# Antibody substitutions against a DUF721 domain-containing protein

The target was a DUF721 domain-containing protein from a Bacteroidota bacterium: MMKRSNDRHMSEAVKEMLRNLGLEQKLLQVKLINSWEKVMGKTVANRTTDLLVSDKKLFVSLSSASLRQELFSVRNEICEKLNQEVGEDVISEVIFR

The starting antibody Fv had a heavy chain (HC) and a light chain (LC), each numbered sequentially: VH: EVQLVESGGGLVQPGGSLRLSCAASGFTIIDYYMHWVRQAPGKGLEWVGWIKAEVDKTDYADSVKGRFTISADTSKNTAYLQMNSLRAEDTAVYYCAREEGYLDYWGQGTLVTVSS VL: DIQMTQSPSSLSASVGDRVTITCRASQDIFRFLAWYQQKPGKAPKLLIYSASNLASGVPSRFSGSGSGTDFTLTISSLQPEDFATYYCQQYFDDPWTFGQGTKVEIK

The predicted pose of the binder on its target:
Amino acid sequence: MMKRSNDRHMSEAVKEMLRNLGLEQKLLQVKLINSWEKVMGKTVANRTTDLLVSDKKLFVSLSSASLRQELFSVRNEICEKLNQEVGEDVISEVIFR
Amino acid sequence: EVQLVESGGGLVQPGGSLRLSCAASGFTIIDYYMHWVRQAPGKGLEWVGWIKAEVDKTDYADSVKGRFTISADTSKNTAYLQMNSLRAEDTAVYYCAREEGYLDYWGQGTLVTVSS
Amino acid sequence: DIQMTQSPSSLSASVGDRVTITCRASQDIFRFLAWYQQKPGKAPKLLIYSASNLASGVPSRFSGSGSGTDFTLTISSLQPEDFATYYCQQYFDDPWTFGQGTKVEIK
Repeated sequence: MMKRSNDRHMSEAVKEMLRNLGLEQKLLQVKLINSWEKVMGKTVANRTTDLLVSDKKLFVSLSSASLRQELFSVRNEICEKLNQEVGEDVISEVIFR
Repeated sequence: EVQLVESGGGLVQPGGSLRLSCAASGFTIIDYYMHWVRQAPGKGLEWVGWIKAEVDKTDYADSVKGRFTISADTSKNTAYLQMNSLRAEDTAVYYCAREEGYLDYWGQGTLVTVSS
Repeated sequence: DIQMTQSPSSLSASVGDRVTITCRASQDIFRFLAWYQQKPGKAPKLLIYSASNLASGVPSRFSGSGSGTDFTLTISSLQPEDFATYYCQQYFDDPWTFGQGTKVEIK
């Protein structure tokens, strides 16, 4: 989002900057979630029941306990590849539930 | 004890149809992804497709899409492979297998021969 | 589709030899790789899952290693009952695909 006119009140300019940062973060979170299948493949995606980003954590719900254990063992690689796909450090860890 | 028993194989002419059964015991198929894998005589293994009966979802290899249908009858604890428009290249031993993240148990296989 | 390239296609070895079979995936499959043993006229039997985890009841002379694209199955001391064809298989992406197989013959 682009900066607005220089006629803005100081409080208004601060609010607009905060809105732009929050919108950008939400867009990056959506991009990360939409990258799940591309990064993890169709097998994992078909067995994923929910994805949520909160506090720089990606929460992943899976329909298979065995798959959850396998993904846990590579969780740092998953985090790195998802951030690489988005091009930003959107998340700091992946939580499997 | 987990067991999978395929049945329904046999000789069929090109263009014909055949339905294979995979009777499961020792577990409830609704809780698992059930797969079909085939092996042509003297050849390697080729994945055919899977079903998750709980959500009535399936997927198929491109080589069989539109011709093969996987279904399940959870009351009989049995998965099925309906094969239509059969071709000579569909000749194979057909296995069903259970997915516990990977294919942990396989049936003995049933031979399908497609020949004039 | 992910191509699984297995090497060698066949080998001959003596009882007691160390045997190594390799498998390469055409893209990163993390550790979603299984190894199967198949004897003539029988269904495949799971040996290794998650690249290195030994399946229940499989002798400890079998081991697996690797991640990403390069994987190895090792039989540390070949036994007469190990005469079989071995397949790698990726379960990372649909369609699930197998290597072409390695036939192990005992001299």

All structures and outcomes here were computed, and none was confirmed by experiment.

## Around target E70 and R47

The first mutant, LC S50K, replaced a CDR-L2 serine lying against target E70. Predicted affinity decreased. The lysine touched E70 but formed no salt bridge, so its extra length apparently brought no electrostatic reward.

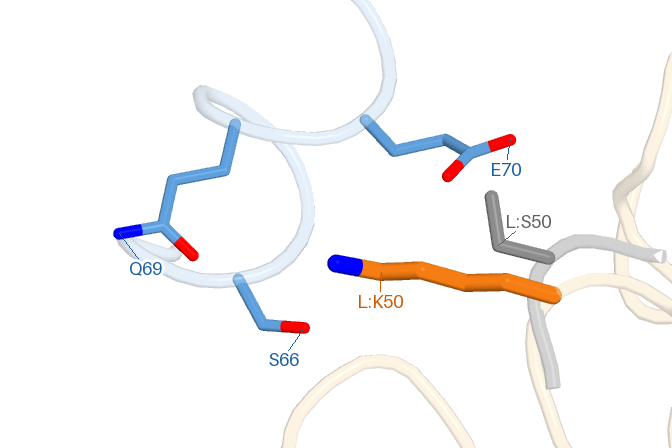
LC S50K near target S66, Q69 and E70, with the old side chain gray, the new one orange and target residues blue. Each close-up shows one of several predicted models, with close polar atoms joined by dashes; the text counts only contacts that most of the models share.

HC Y33R, LC D28E and LC S50T were then combined. In the parent, HC Y33 hydrogen-bonded to the target's N46 backbone and rested against its R47, LC D28 formed a salt bridge with target K81, and LC S50 touched target E70. The calculation disfavored the mutant. The threonine gained a hydrogen bond to E70, but the glutamate lost the salt bridge and the arginine brought positive charge close to R47. Either could have been costly.

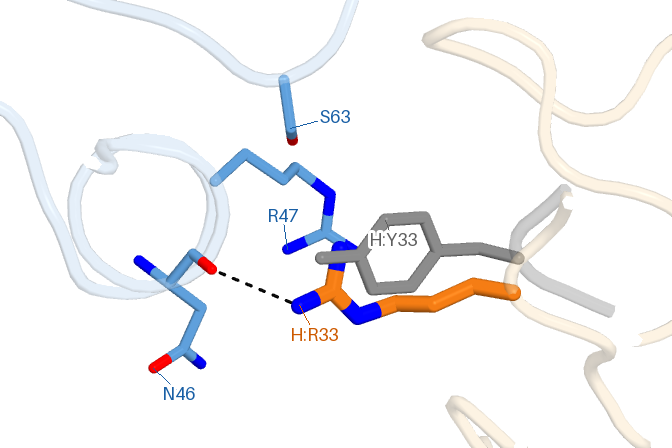
HC Y33R near target N46, R47 and S63.

HC Y33R was next made alone, removing the same ring from beside target N46 and R47. The modelled interface deteriorated. The backbone hydrogen bond survived, which left repulsion from R47 as a likely cause, although HC W50 also lost contact with N46.

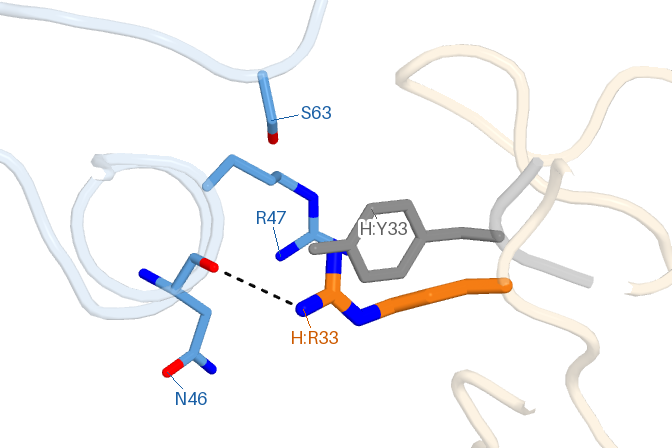
HC Y33R, made alone, near target N46, R47 and S63.

## The hydrophobic patch and target G41 to T43

Another mutant combined HC G101V, LC F30D and LC F32H. The glycine had grazed target S66, while LC F30 covered target M40, V74, E77, I78 and K81, and LC F32 met target V44, L67, E70 and L71. The mutant was expected to be a weaker binder. The valine reached L67 and the aspartate took over the K81 salt bridge from LC D28, but the histidine made only glancing contacts. Losing both phenyl rings probably left this largely hydrophobic patch poorly covered, though no single substitution could be blamed.

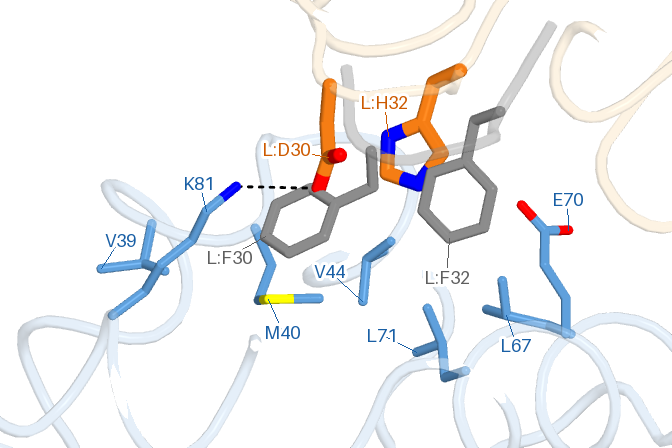
LC F30D and LC F32H near target M40, V44, L67, L71 and K81.

LC D93N altered a CDR-L3 aspartate that touched target G41 and hydrogen-bonded to the target's K42 backbone. Predicted affinity was essentially unchanged. Asparagine kept both interactions, suggesting that the charge was dispensable.

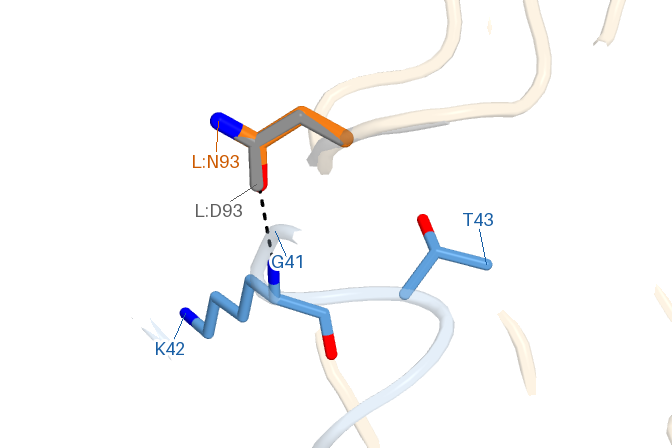
LC D93N near target G41, K42 and T43.

LC F32N removed the ring lying against target V44, L67, E70 and L71. The calculation showed no clear preference. The asparagine hydrogen-bonded to the target's M40 backbone, and new hydrogen bonds elsewhere, including from the CDR-L3 backbone to target K42 and T43, may have offset the lost packing.

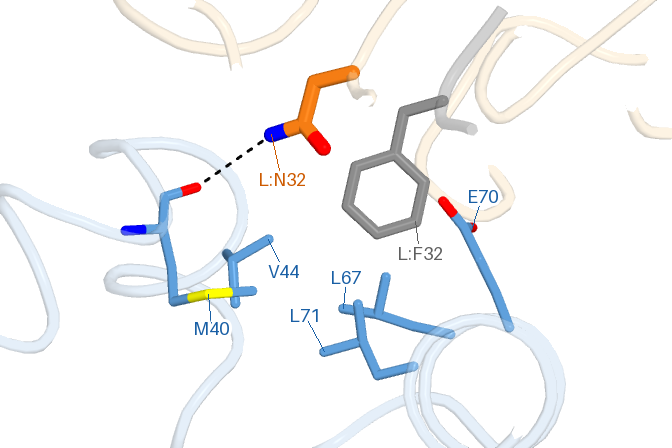
LC F32N near target M40, V44, L67, E70 and L71.

LC W96I replaced a CDR-L3 tryptophan that both contacted and hydrogen-bonded to target T43. Predicted affinity fell sharply. The complex could not be modelled reliably, so there were no new contacts to inspect. Isoleucine lacks the indole's hydrogen-bond donor and its broad surface, and either might have helped seat the antibody.

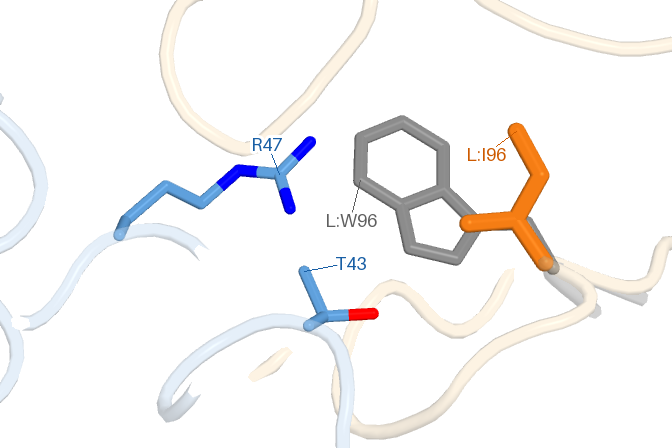
LC W96I near target T43 and R47.

HC W50L exchanged a CDR-H2 tryptophan that leaned against target N46. The modelled interface fared about as well as the parent's. Leucine only brushed target R47, so the ring's contact with N46 seemed to contribute little.

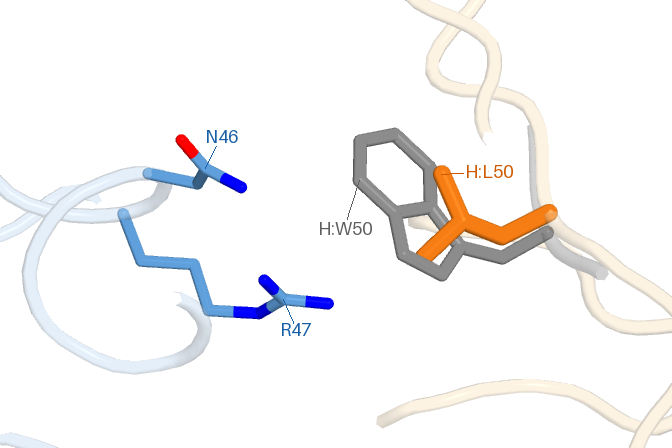
HC W50L near target N46 and R47.

## CDR-H3 and CDR-L1 along target S66 to K81

HC Y102T shortened a CDR-H3 residue that made only marginal contact with target S66 and E70. Predicted affinity increased, and this mutant became the parent. The threonine had no consistent target contact, and HC E100 lost its backbone hydrogen bond to S66, so the contacts did not explain the gain.

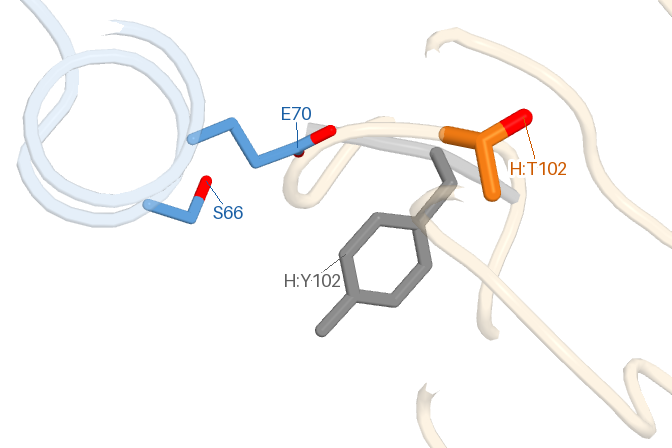
HC Y102T near target S66 and E70.

LC F30W enlarged the ring that, in this parent, lay over target M40, V74, E77 and K81. The modelled interface improved, and the substitution was carried forward. Tryptophan kept those contacts and also reached target I78, plausibly covering the patch more fully.

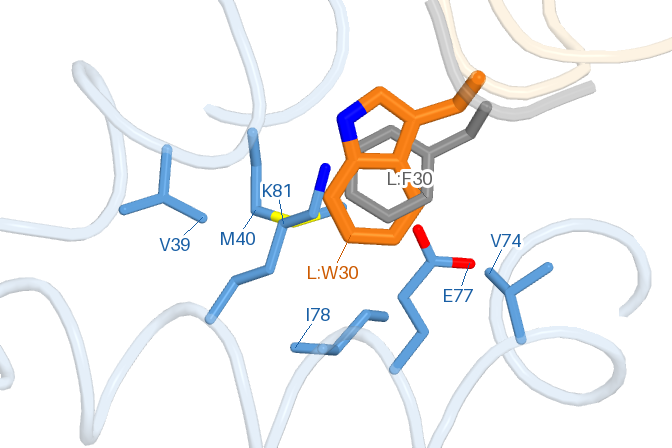
LC F30W near target M40, V74, E77, I78 and K81.

Next door, LC R31S removed an arginine that just skimmed target V74. Predicted affinity hardly moved, and the arginine stayed. Serine made no lasting target contact, consistent with a peripheral position.

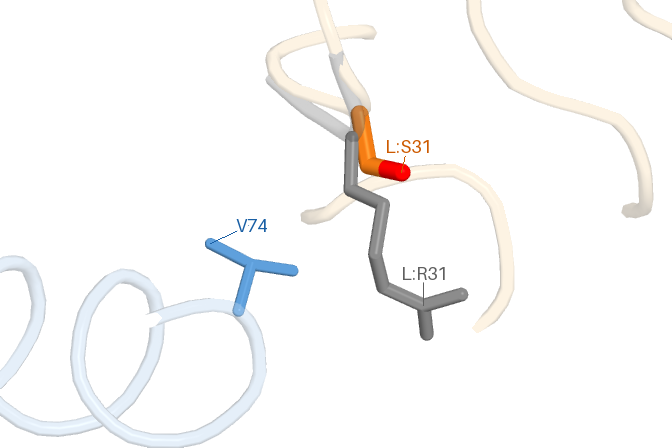
LC R31S near target V74.

HC E99D and HC G101L were then introduced with the reversion LC W30F. The glutamate had formed a salt bridge with target R47, the glycine had grazed target S64, S66 and E70, and the tryptophan had covered the patch from target M40 to K81. The calculation favored this mutant, which became the parent. Aspartate preserved the salt bridge and leucine settled against target S66 and L67, while phenylalanine gave up target V74 and I78. LC S50 also replaced LC Y91 as a hydrogen-bond partner of E70. The leucine's added packing was a plausible source of the gain, but it was never tested alone.

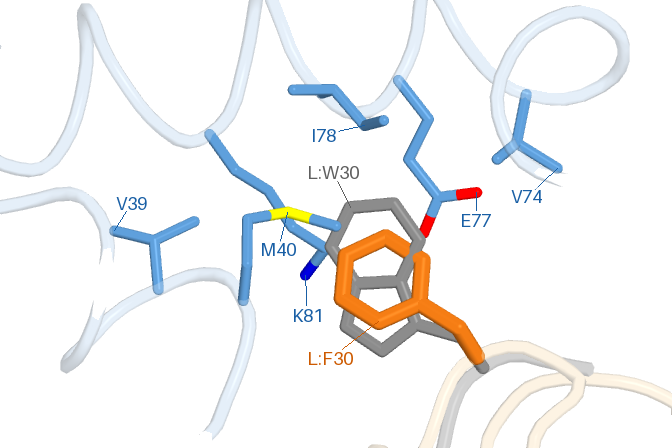
LC W30F near target M40, V74, E77, I78 and K81.

## Where CDR-H3 and CDR-L3 meet the target

The next mutant carried HC L101S, LC Y91N and LC W96F. The leucine had rested against target S66 and L67, the tyrosine's backbone had hydrogen-bonded to target T43, and the tryptophan by now touched T43 only lightly. Predicted affinity was lower. Serine still met L67 and hydrogen-bonded to target E70, and the T43 contacts persisted. However, HC Y33 lost its hydrogen bond to target N46, and HC D59 lost a salt bridge with target K42. Shrinking these side chains together may have shifted the antibody's seating.

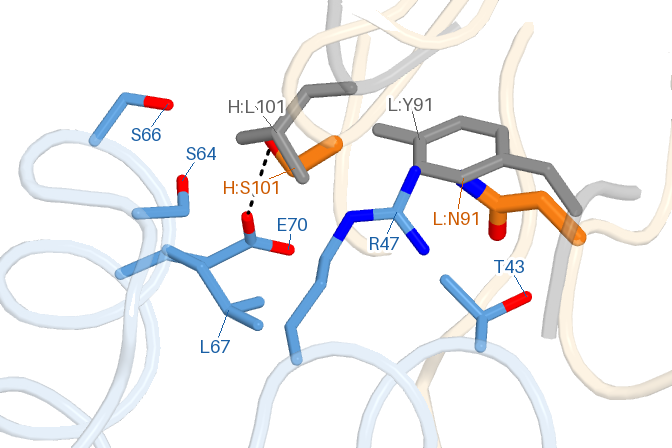
HC L101S and LC Y91N near target T43, S66, L67 and E70.

HC E100D shortened a side chain that had no persistent target contact in this parent. The mutant was expected to bind about equally well and was not kept. The aspartate likewise stayed clear of the target, which probably explained the indifference.

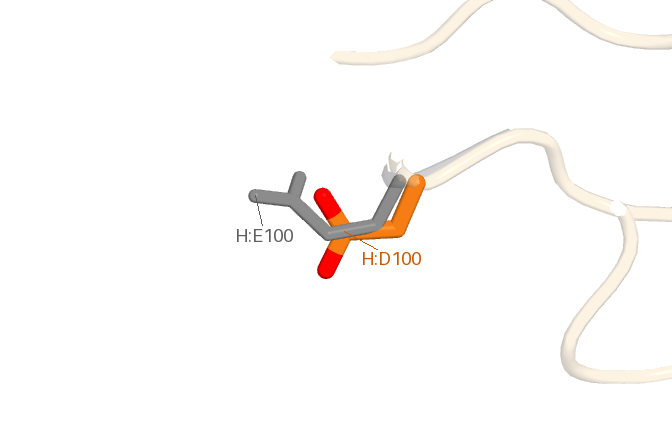
HC E100D, with no target residue close enough to be drawn.

LC D94I replaced an aspartate lying against target K42. The calculation disfavored the change. Isoleucine still touched the lysine, but HC D59 lost its salt bridge to K42 and HC Y33 its hydrogen bond to target N46. An acidic neighbor may have helped hold the lysine in place.

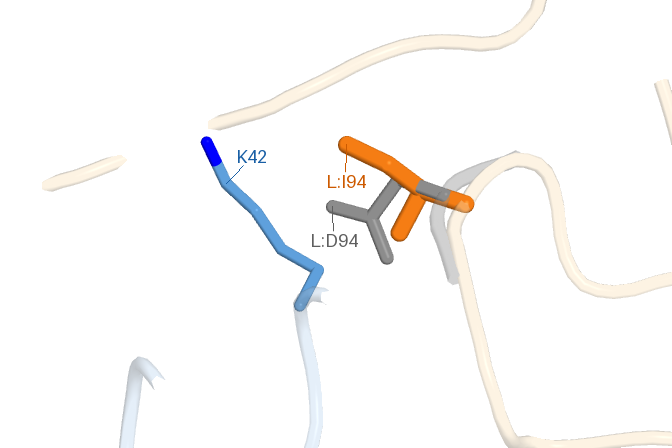
LC D94I near target K42.

## The interface as a whole

The best design carried HC E99D, HC G101L and HC Y102T with the original light chain. Its interface was modelled with confidence, and its predicted affinity was far higher than at the start.

Its sequence was: VH: EVQLVESGGGLVQPGGSLRLSCAASGFTIIDYYMHWVRQAPGKGLEWVGWIKAEVDKTDYADSVKGRFTISADTSKNTAYLQMNSLRAEDTAVYYCARDELTLDYWGQGTLVTVSS VL: DIQMTQSPSSLSASVGDRVTITCRASQDIFRFLAWYQQKPGKAPKLLIYSASNLASGVPSRFSGSGSGTDFTLTISSLQPEDFATYYCQQYFDDPWTFGQGTKVEIK

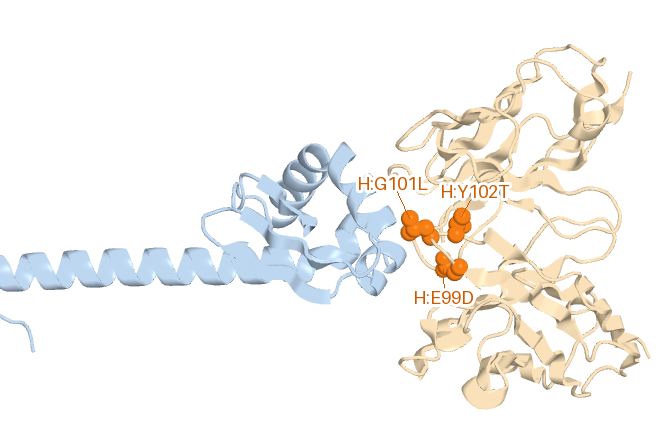
The final complex, with the target pale blue, the binder pale orange and side chains differing from the start as orange spheres.

The predictions favored designs with acidic partners for the target's basic residues: HC D99 for R47, HC D59 and LC D94 around K42, and LC D28 for K81. They also favored hydrophobic cover, with an aromatic ring at LC 30 over target M40 (tryptophan beat phenylalanine in the direct comparison) and, less certainly, HC L101 against target L67. HC Y33, LC S50 and the CDR-L3 backbone supplied hydrogen bonds to target N46, E70 and K42 to T43, respectively. Tryptophan was worth keeping at LC 96, and threonine was preferred to tyrosine at HC 102.

HC 50, HC 100, LC 31, LC 32 and LC 93 each tolerated a lone substitution. The predictions argued against arginine at HC 33 beside target R47, lysine at LC 50, isoleucine at LC 94 or especially LC 96, and probably making LC 30 and LC 32 polar together.